Designing a minibinder against a HigA family antidote protein

The target was the addiction module antidote protein, HigA family.

Target sequence: MNSLRNKNRKPTHPGAILREDALPELGITQGEFADRLGVSRRTVSEILHERRPVTPDMAIRLGKLLGNGAGLWLRMQQSVDVWTLEQQGDYAHIRQLKAA

Starting binder: SEEEVEYLVDRIFPLAEEYVRRVRAGEDPDDAFERMAAEAAPYAARLGQSPEVARRVARRLAERSSLLERLALHDFMVSSGLEDLVPLLYKPR

Computed backbone of the complex, before any changes:
């Protein structure tokens, strides 16, 4: 069963894809990437180092710039956020409505 | 088996290629992805049944794919509950 979905593994952050694959393959610097996205270099750097989330606004920018639409970027960030909250938070007090 | 790996690669990779052709021709990327995901769904089930085969398929797809094809394959893996395969798409230099 879950050999392909390890719940203990942090999902891939969108910044990792950009840092490790997209920027190298495109052959552009972080500065050029920021200019093309219309955002600050600090914003790009923080996303690439996984310190800043990809917001819906950024997902739209990435989707237009790279051509694949916003959907993947939003789904990746959602996965990271949910995983992070479930590792840190205590949700055991919330009980399923249907009786056991 | 290597035969099952080749079969799945040969079924899945053309779907990623078609996704890119549709997007480059002006189709909404979300619509193009939805079609790709629907056509790939039977293969997602097969991949979920054999992690060793699935990992080999992911590596083979990574070797052949362009950036846009890899992003579509990535989205397919996430949407299909196959997230552990994602790093294998991006291993090459």
């Amino acid at each position: 069963m879950n050999s392909l979905r390890n719940k203990n593994r942090k999902p891939t952050h969108p910044g990792a894809i950009l840092r490790e694959d997209a920027l190298p393959e495109l052959g552009i610097t972080q500065g050029e990437f920021a200019d093309r996205l219309g955002v600050s270099r600090r914003t790009v750097s923080e996303i690439l180092h996984e310190r800043r989330p990809v917001t819906p606004d950024m997902a739209i920018r990435l989707g237009k710039l790279l051509g694949n639409g916003a959907g993947l970027w939003l789904r990746m960030q959602q996965s990271v956020d949910v995983w992070t909250l479930e590792q840190q938070g205590d949700y055991a007090h919330i009980r399923q409505l249907k009786a056991a | 088996s290597e035969e099952e790996v080749e079969y799945l690669v040969d079924r899945i990779f053309p779907l990623a290629e078609e996704y890119v052709r549709r997007v480059r021709a002006g189709e909404d990327p979300d619509d193009a992805f939805e079609r790709m995901a629907a056509e790939a769904a039977p293969y997602a089930a097969r991949l979920g049944q054999s992690p060793e085969v699935a990992r080999r398929v992911a590596r083979r797809l990574a070797e052949r794919s362009s950036l846009l094809e890899r992003l579509a394959l990535h989205d397919f893996m996430v949407s299909s509950g196959l997230e552990d395969l994602v790093p294998l798409l991006y291993k090459p230099r």

Every structure and binding outcome described here was computed, and none was measured.

1. The first trial combined P29->Q and D84->Q. Binder P29 rested against target N68 and G69, while D84, in helix 5, hydrogen-bonded to the backbone of target L4, R5 and N6 and formed a salt bridge with R9. Computed binding went down. Q29 kept its neighbors, but neutral Q84 lost the salt bridge, a likely cause. The starting design remained the reference, the best design so far.

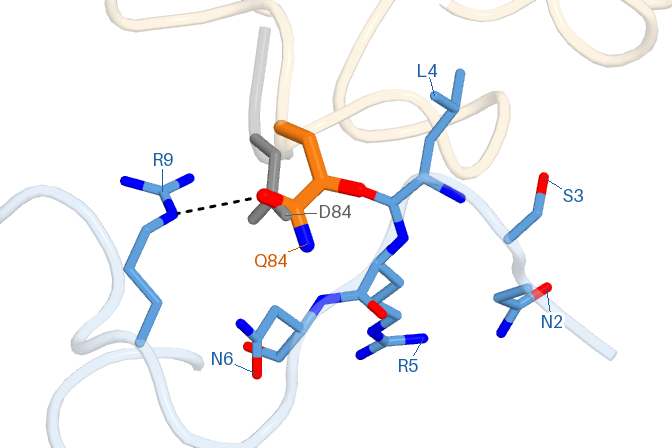
D84->Q beside target L4, R5, N6 and R9, with the old side chain gray, the new one orange and target residues blue. Throughout, dashed lines are the polar contacts of just the one model drawn; the description keeps to bonds found in a majority of the models.

2. Next came D30->E, E39->D and P51->E. Binder D30 grazed target G71, E39 had no stable partner, and P51 lay against target S3 and L4. The modelled interface improved. E30, one carbon longer, reached the target's G71 backbone and formed a salt bridge with R75, while E51 hydrogen-bonded to target S3. These polar links probably helped, since D39 made no lasting contact. All three replacements entered the reference.

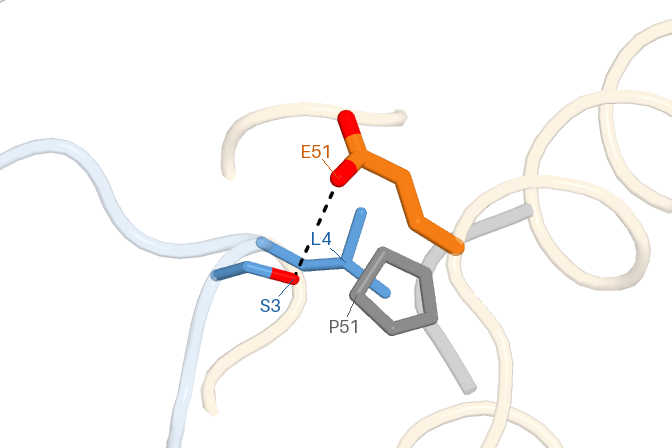
P51->E beside target S3 and L4.

3. D75->I was paired with G81->T. Binder D75, in helix 4, touched target L72 and formed a salt bridge with target R75; loop residue G81 skimmed target L4 and R5. The variant was predicted to bind far worse. I75 contacted target L72, R75 and M76, and T81 met target R5, but the extra packing apparently could not replace a charge pair.

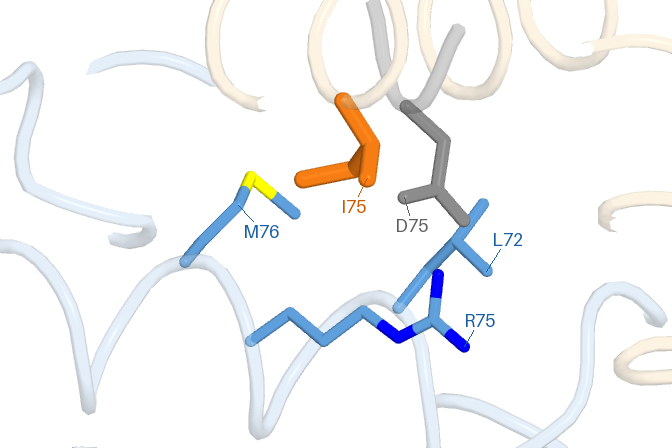
D75->I among target L72, R75 and M76.

4. E30->D and E51->P restored two starting residues, replacing the glutamates bonded to target G71, R75 and S3. The reversal was computed to be unfavorable. Those bonds disappeared, leaving D30 brushing target G71 and P51 against target L4. Because D39 stayed, the loss points to one or both glutamates.

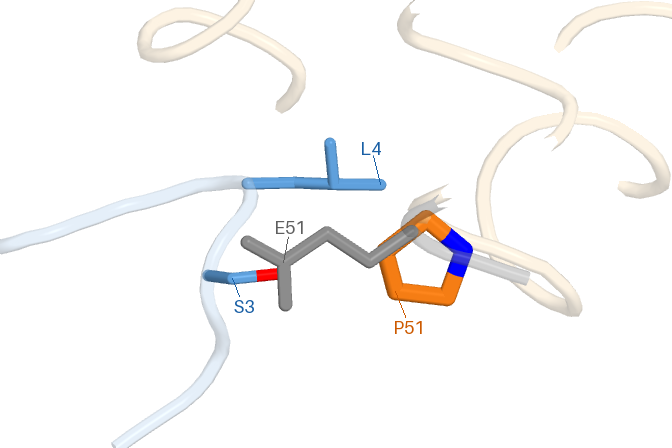
E51->P next to target S3 and L4.

5. This trial made V23->K, E51->H and D84->T. Binder V23 grazed target G67, E51 bonded to target S3, and D84 held target N6 and R9. Computed binding went down sharply. K23 settled against target G67, but H51 and T84 lost those polar links while staying on target L4. Removing two acids near an arginine-bearing stretch of the target plausibly contributed.

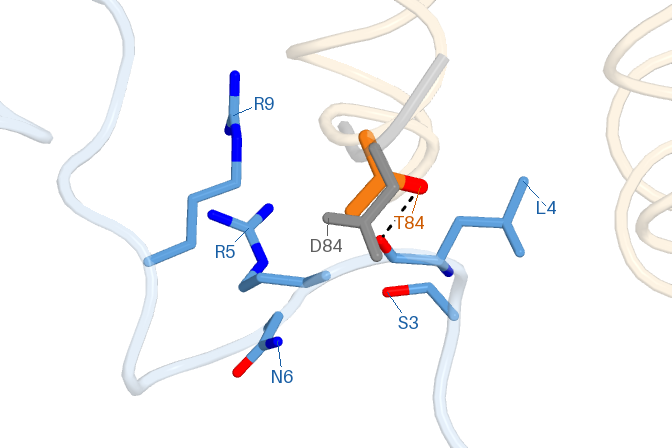
D84->T with target L4, R5, N6 and R9.

6. L71->K, E83->Q and L85->V came together. Binder L71 sat against target L72 and W73, E83 formed a salt bridge with target R5, and L85 touched target L4. The modelled interface deteriorated severely. No reliable binding arrangement emerged, so new contacts could not be assigned. A charge facing a hydrophobic patch is one suspect, and the missing acid another.

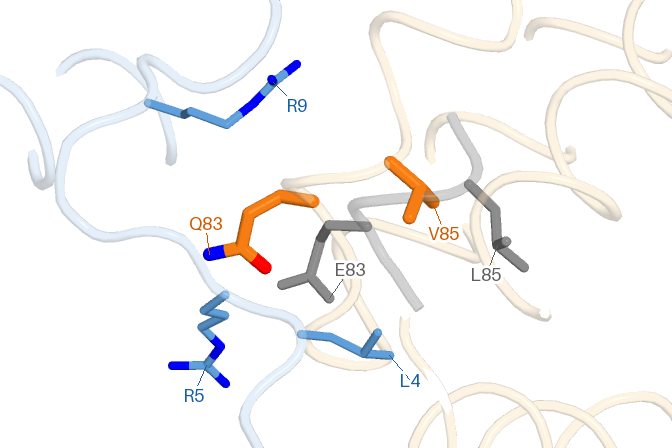
E83->Q and L85->V near target L4, R5 and R9.

7. The replacements here were E30->R, L47->F and D84->N. Binder E30 and D84 paired with target R75 and R9, respectively, and L47 just reached target L4. The design was predicted to bind worse. R30 found no stable partner, F47 stayed marginal, and N84 bonded to the backbone of target S3 and L4. Both salt bridges were gone, suggesting that neutral hydrogen bonds could not substitute for them.

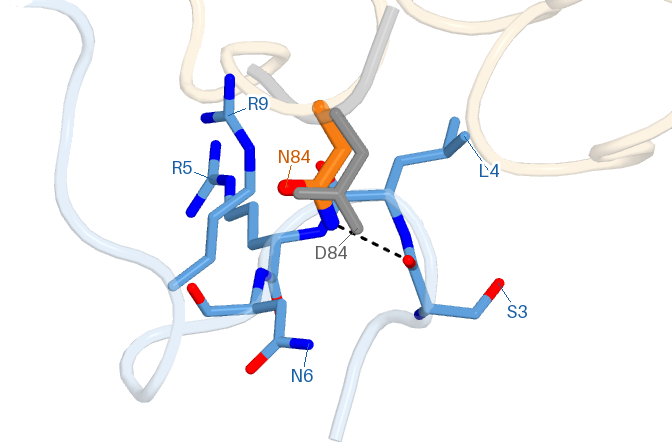
D84->N beside target S3, L4, N6 and R9.

8. R70->V and L71->R altered neighbors in helix 4. Binder R70 formed salt bridges with target D21 and E25, and L71 covered target L72 and W73. The pair was computed to be highly unfavorable, and the binder could not be placed with confidence. Either mismatch could be responsible: valine cannot pair with acids, and arginine is costly to bury.

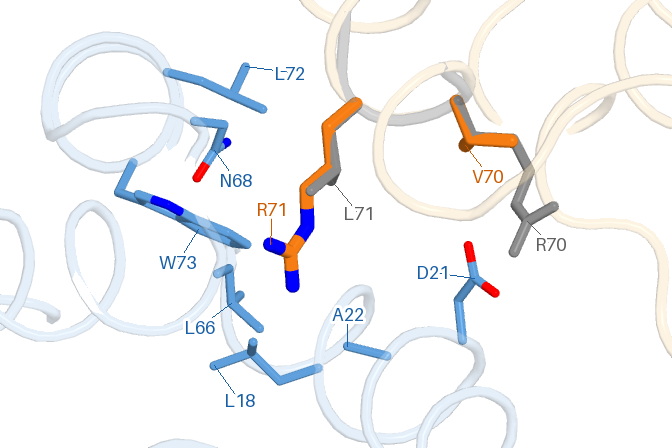
R70->V and L71->R, laid onto the earlier design's pose, near target D21, L72 and W73.

9. L68->I, L71->A and H74->E also fell in helix 4. Binder L68 skirted target L66 to N68, L71 met target L72 and W73, and H74 lay on target I17, L72 and M76. Computed binding dropped steeply, with no dependable model of the complex. Alanine may have left a cavity, and glutamate may have brought charge onto a nonpolar surface.

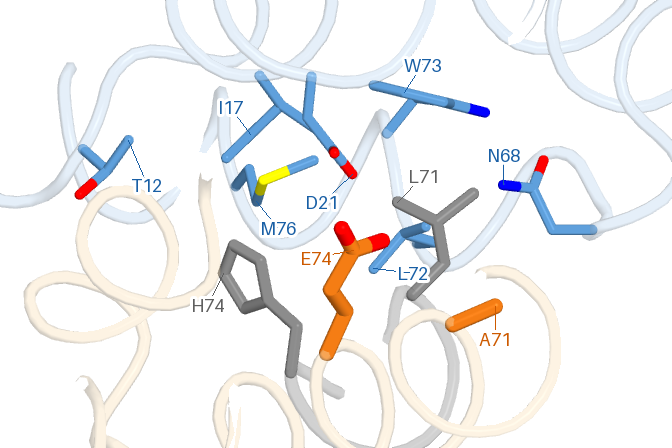
L71->A and H74->E with target I17, L72, W73 and M76.

10. E51->D accompanied E83->V. Binder E51 hydrogen-bonded to target S3, while E83 engaged target L4, R5 and R9. The modelled interface deteriorated. The shorter D51 lost its hydrogen bond, and V83 retained only a bond from its backbone to target R9. The missing salt bridge to target R5 is a plausible cost, though it was not isolated.

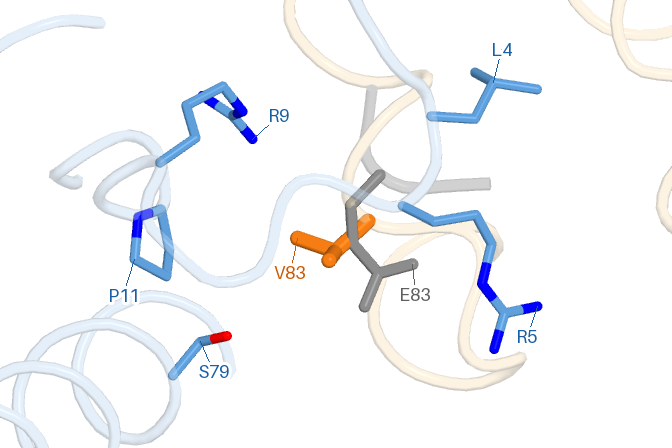
E83->V near target L4, R5, R9 and P11.

11. E30->D, E51->P and D84->G changed the binder's links to target R75, S3 and R9, respectively. This combination was predicted to bind worse. All three links vanished, and G84, lacking a side chain, kept only a backbone hydrogen bond to target L4. The first two replacements were already unfavorable in trial 4, so glycine's share is unclear.

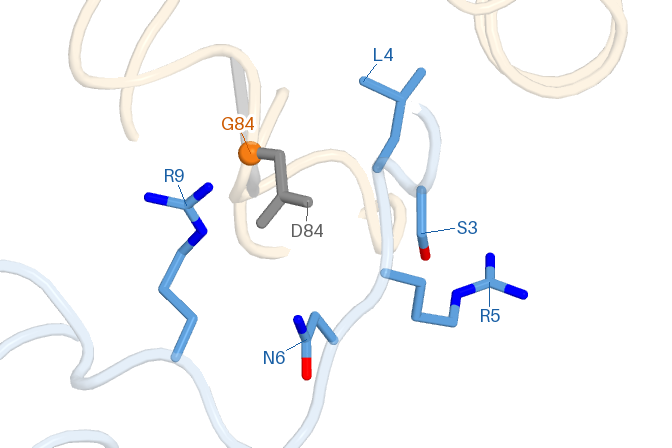
D84->G alongside target L4, R5, N6 and R9.

12. E51->D and D84->T again changed the binder residues bonded to target S3 and to target N6 and R9. Computed binding went down. This time D51 kept its contacts, whereas T84 stayed on target L4 and R5 but lost N6 and R9. That pattern suggests the aspartate at binder position 84 was the greater loss.

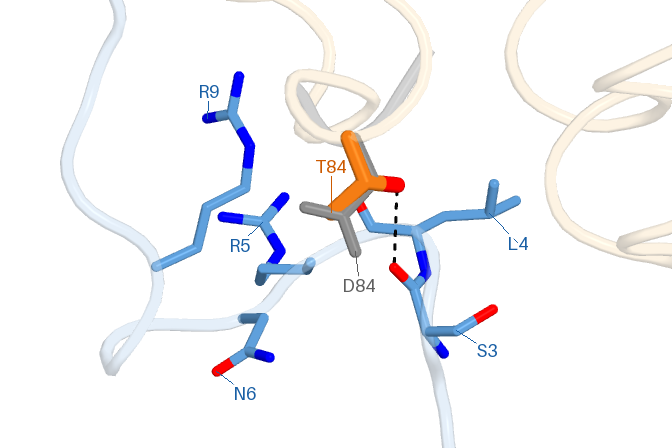
D84->T beside target S3, L4, R5, N6 and R9.

13. A62->G, L68->I and V86->L involved peripheral residues. Binder A62 had no stable partner, L68 brushed target L66 to N68, and V86 grazed target T12. Predicted binding was essentially unchanged. I68 leaned on target L66, while G62 and L86 gained nothing. Elsewhere, binder G81 gained a hydrogen bond to target S3 as D84 lost one to target L4, perhaps an even exchange. The reference was kept.

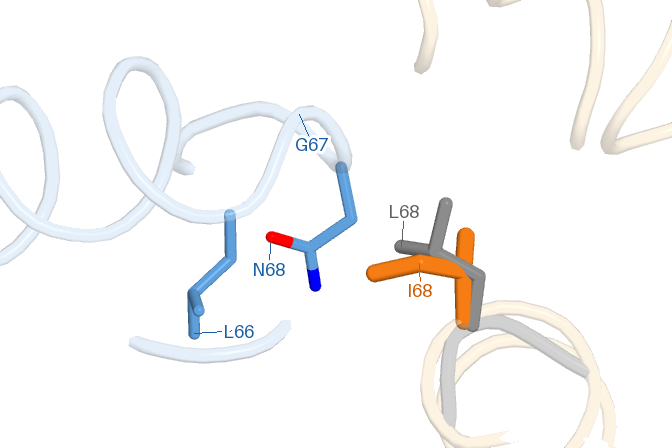
L68->I next to target L66, G67 and N68.

14. L47->S was tested with L71->F. Binder L47 lightly touched target L4, and L71 rested on target L72 and W73. The result was computed to be unfavorable. S47 made no lasting contact, while F71 spread over target I17, L66, N68, L72 and W73. Binder L67 lost its backbone hydrogen bond to target E25, so the larger ring may have shifted helix 4 despite its wider reach.

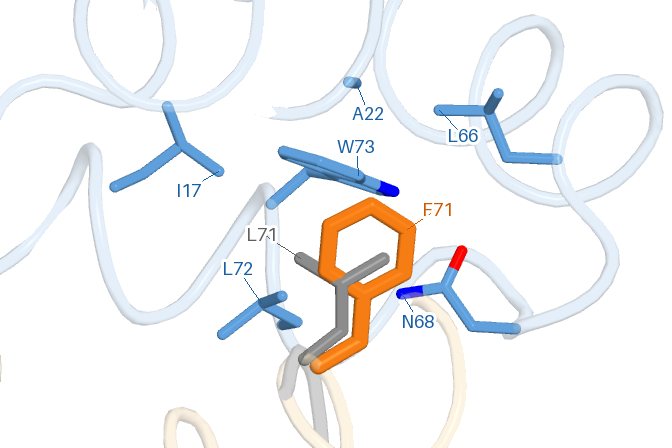
L71->F among target I17, L66, N68, L72 and W73.

15. S66->H, L71->D and K91->H followed. Binder S66 skimmed target E25, L71 contacted target L72 and W73, and K91 had no regular partner. The variant was predicted to bind much worse, and its placement was unreliable. Designs with either charge at binder position 71 had now fared badly, suggesting a need for a nonpolar residue, although each carried other replacements.

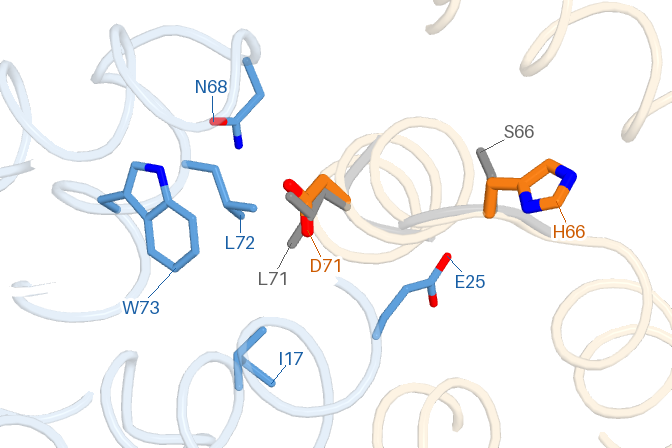
L71->D and S66->H, laid onto the earlier design's pose, near target E25, L72 and W73.

16. E30->V joined L67->Y. Binder E30 bonded to target G71 and R75, and L67 nestled against target A22, E25 and L26. The modelled interface deteriorated. Y67 kept those neighbors and added target L66, but V30 lost hold of the target. The missing acid is the simpler explanation, though tyrosine's bulk may also have mattered.

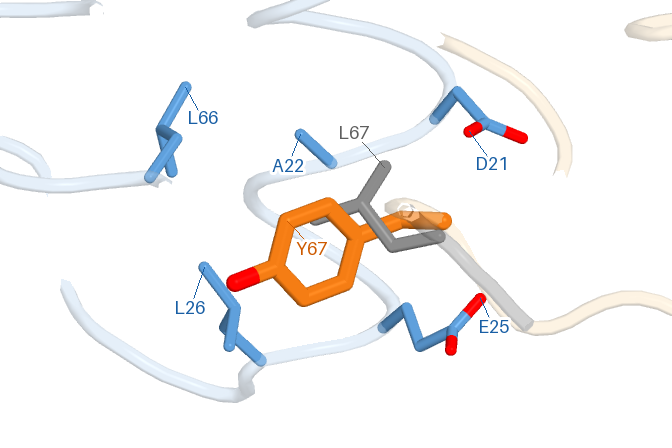
L67->Y with target A22, E25, L26 and L66.

17. M36->L and G81->Q were made together. Binder M36, in helix 2, had no stable target contact, and G81 only brushed target L4 and R5. Computed binding went up greatly. Q81 lay against target S3 and made a backbone-to-backbone hydrogen bond with L4. L36 gained no partner, but binder F33, L68 and R70 now pressed on target R75, G67 and D21, respectively. A better seated loop, altered internal packing or both could explain the gain. The two replacements were carried into the new reference.

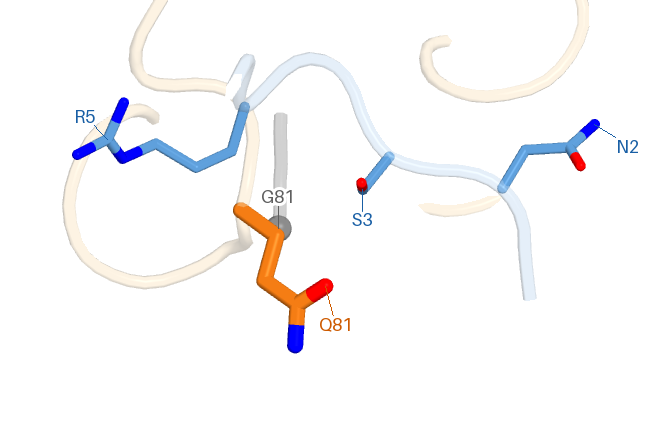
G81->Q beside target N2, S3 and R5.

18. P29->T, Q49->H and L68->H came next. Binder P29 touched target N68 and G69, Q49 grazed target N2, and L68 met target G67 and N68. Computed binding held about level. T29 kept the same partners, H49 reached target M1, and H68 bonded to the target's G67 backbone. Binder Q81 lost its contacts with target S3 and L4, so gains may have offset losses. The reference stood.

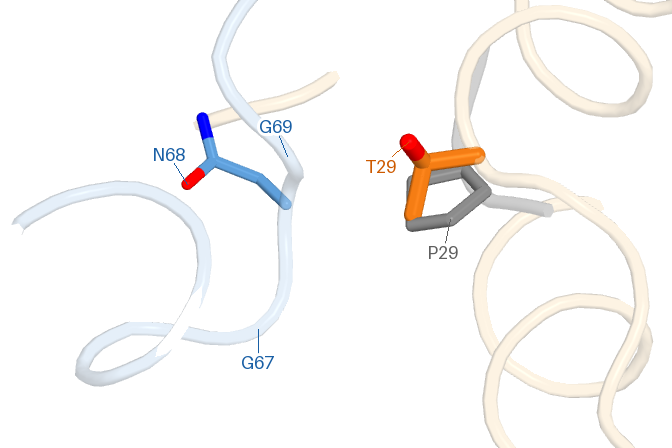
P29->T near target G67, N68 and G69.

19. L67->K was combined with Q81->H. Binder L67 lay against target A22, E25 and L26, and Q81 engaged target S3 and L4. The modelled interface deteriorated greatly. H81 preserved the loop's contacts, but K67 left its patch and hydrogen-bonded to the target's L66 backbone. Lost hydrophobic packing at binder position 67 is therefore the likelier cause.

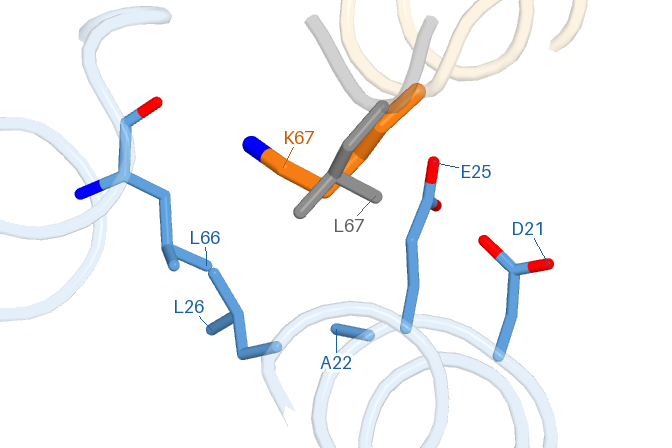
L67->K with target A22, E25, L26 and L66.

The best design came from trial 17. It carried D30->E, M36->L, E39->D, P51->E and G81->Q, and was predicted to bind far better than the start.

Final binder: SEEEVEYLVDRIFPLAEEYVRRVRAGEDPEDAFERLAADAAPYAARLGQSEEVARRVARRLAERSSLLERLALHDFMVSSQLEDLVPLLYKPR

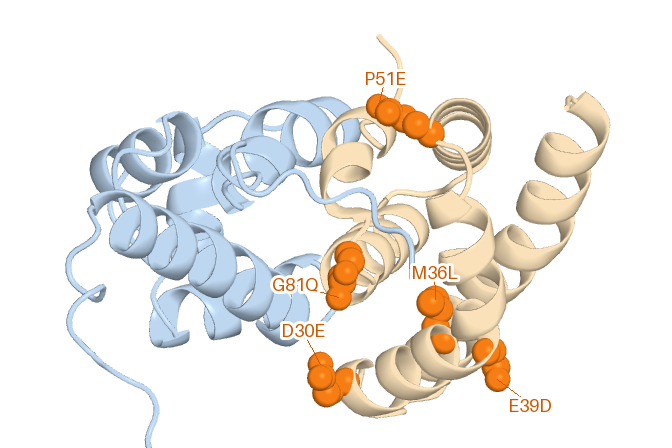
The whole final complex, with the target pale blue, the binder pale orange and side chains that differ from the start as orange spheres.

The predictions favored a binder with a nonpolar center and complementary charges around it. In helix 4, that meant leucine at 67 against target A22 and L26, leucine at 71 against target L72 and W73, and H74 over target I17. Binder R70 matched target D21 and E25, while binder E30 and D75 paired with target R75. Along the target's N-terminal loop, the preferred binder residues were E51, E83 and D84, the last bridging to target R9. Binder L36 and Q81 were favored as a pair, with their separate roles unresolved.

Since replacements always came in groups, advice on single positions remains an inference. The predictions argued against charge at binder positions 67 or 71, a much smaller or bulkier residue at 71, and removal of the acids facing the target's arginines, even when the replacement touched more of the target.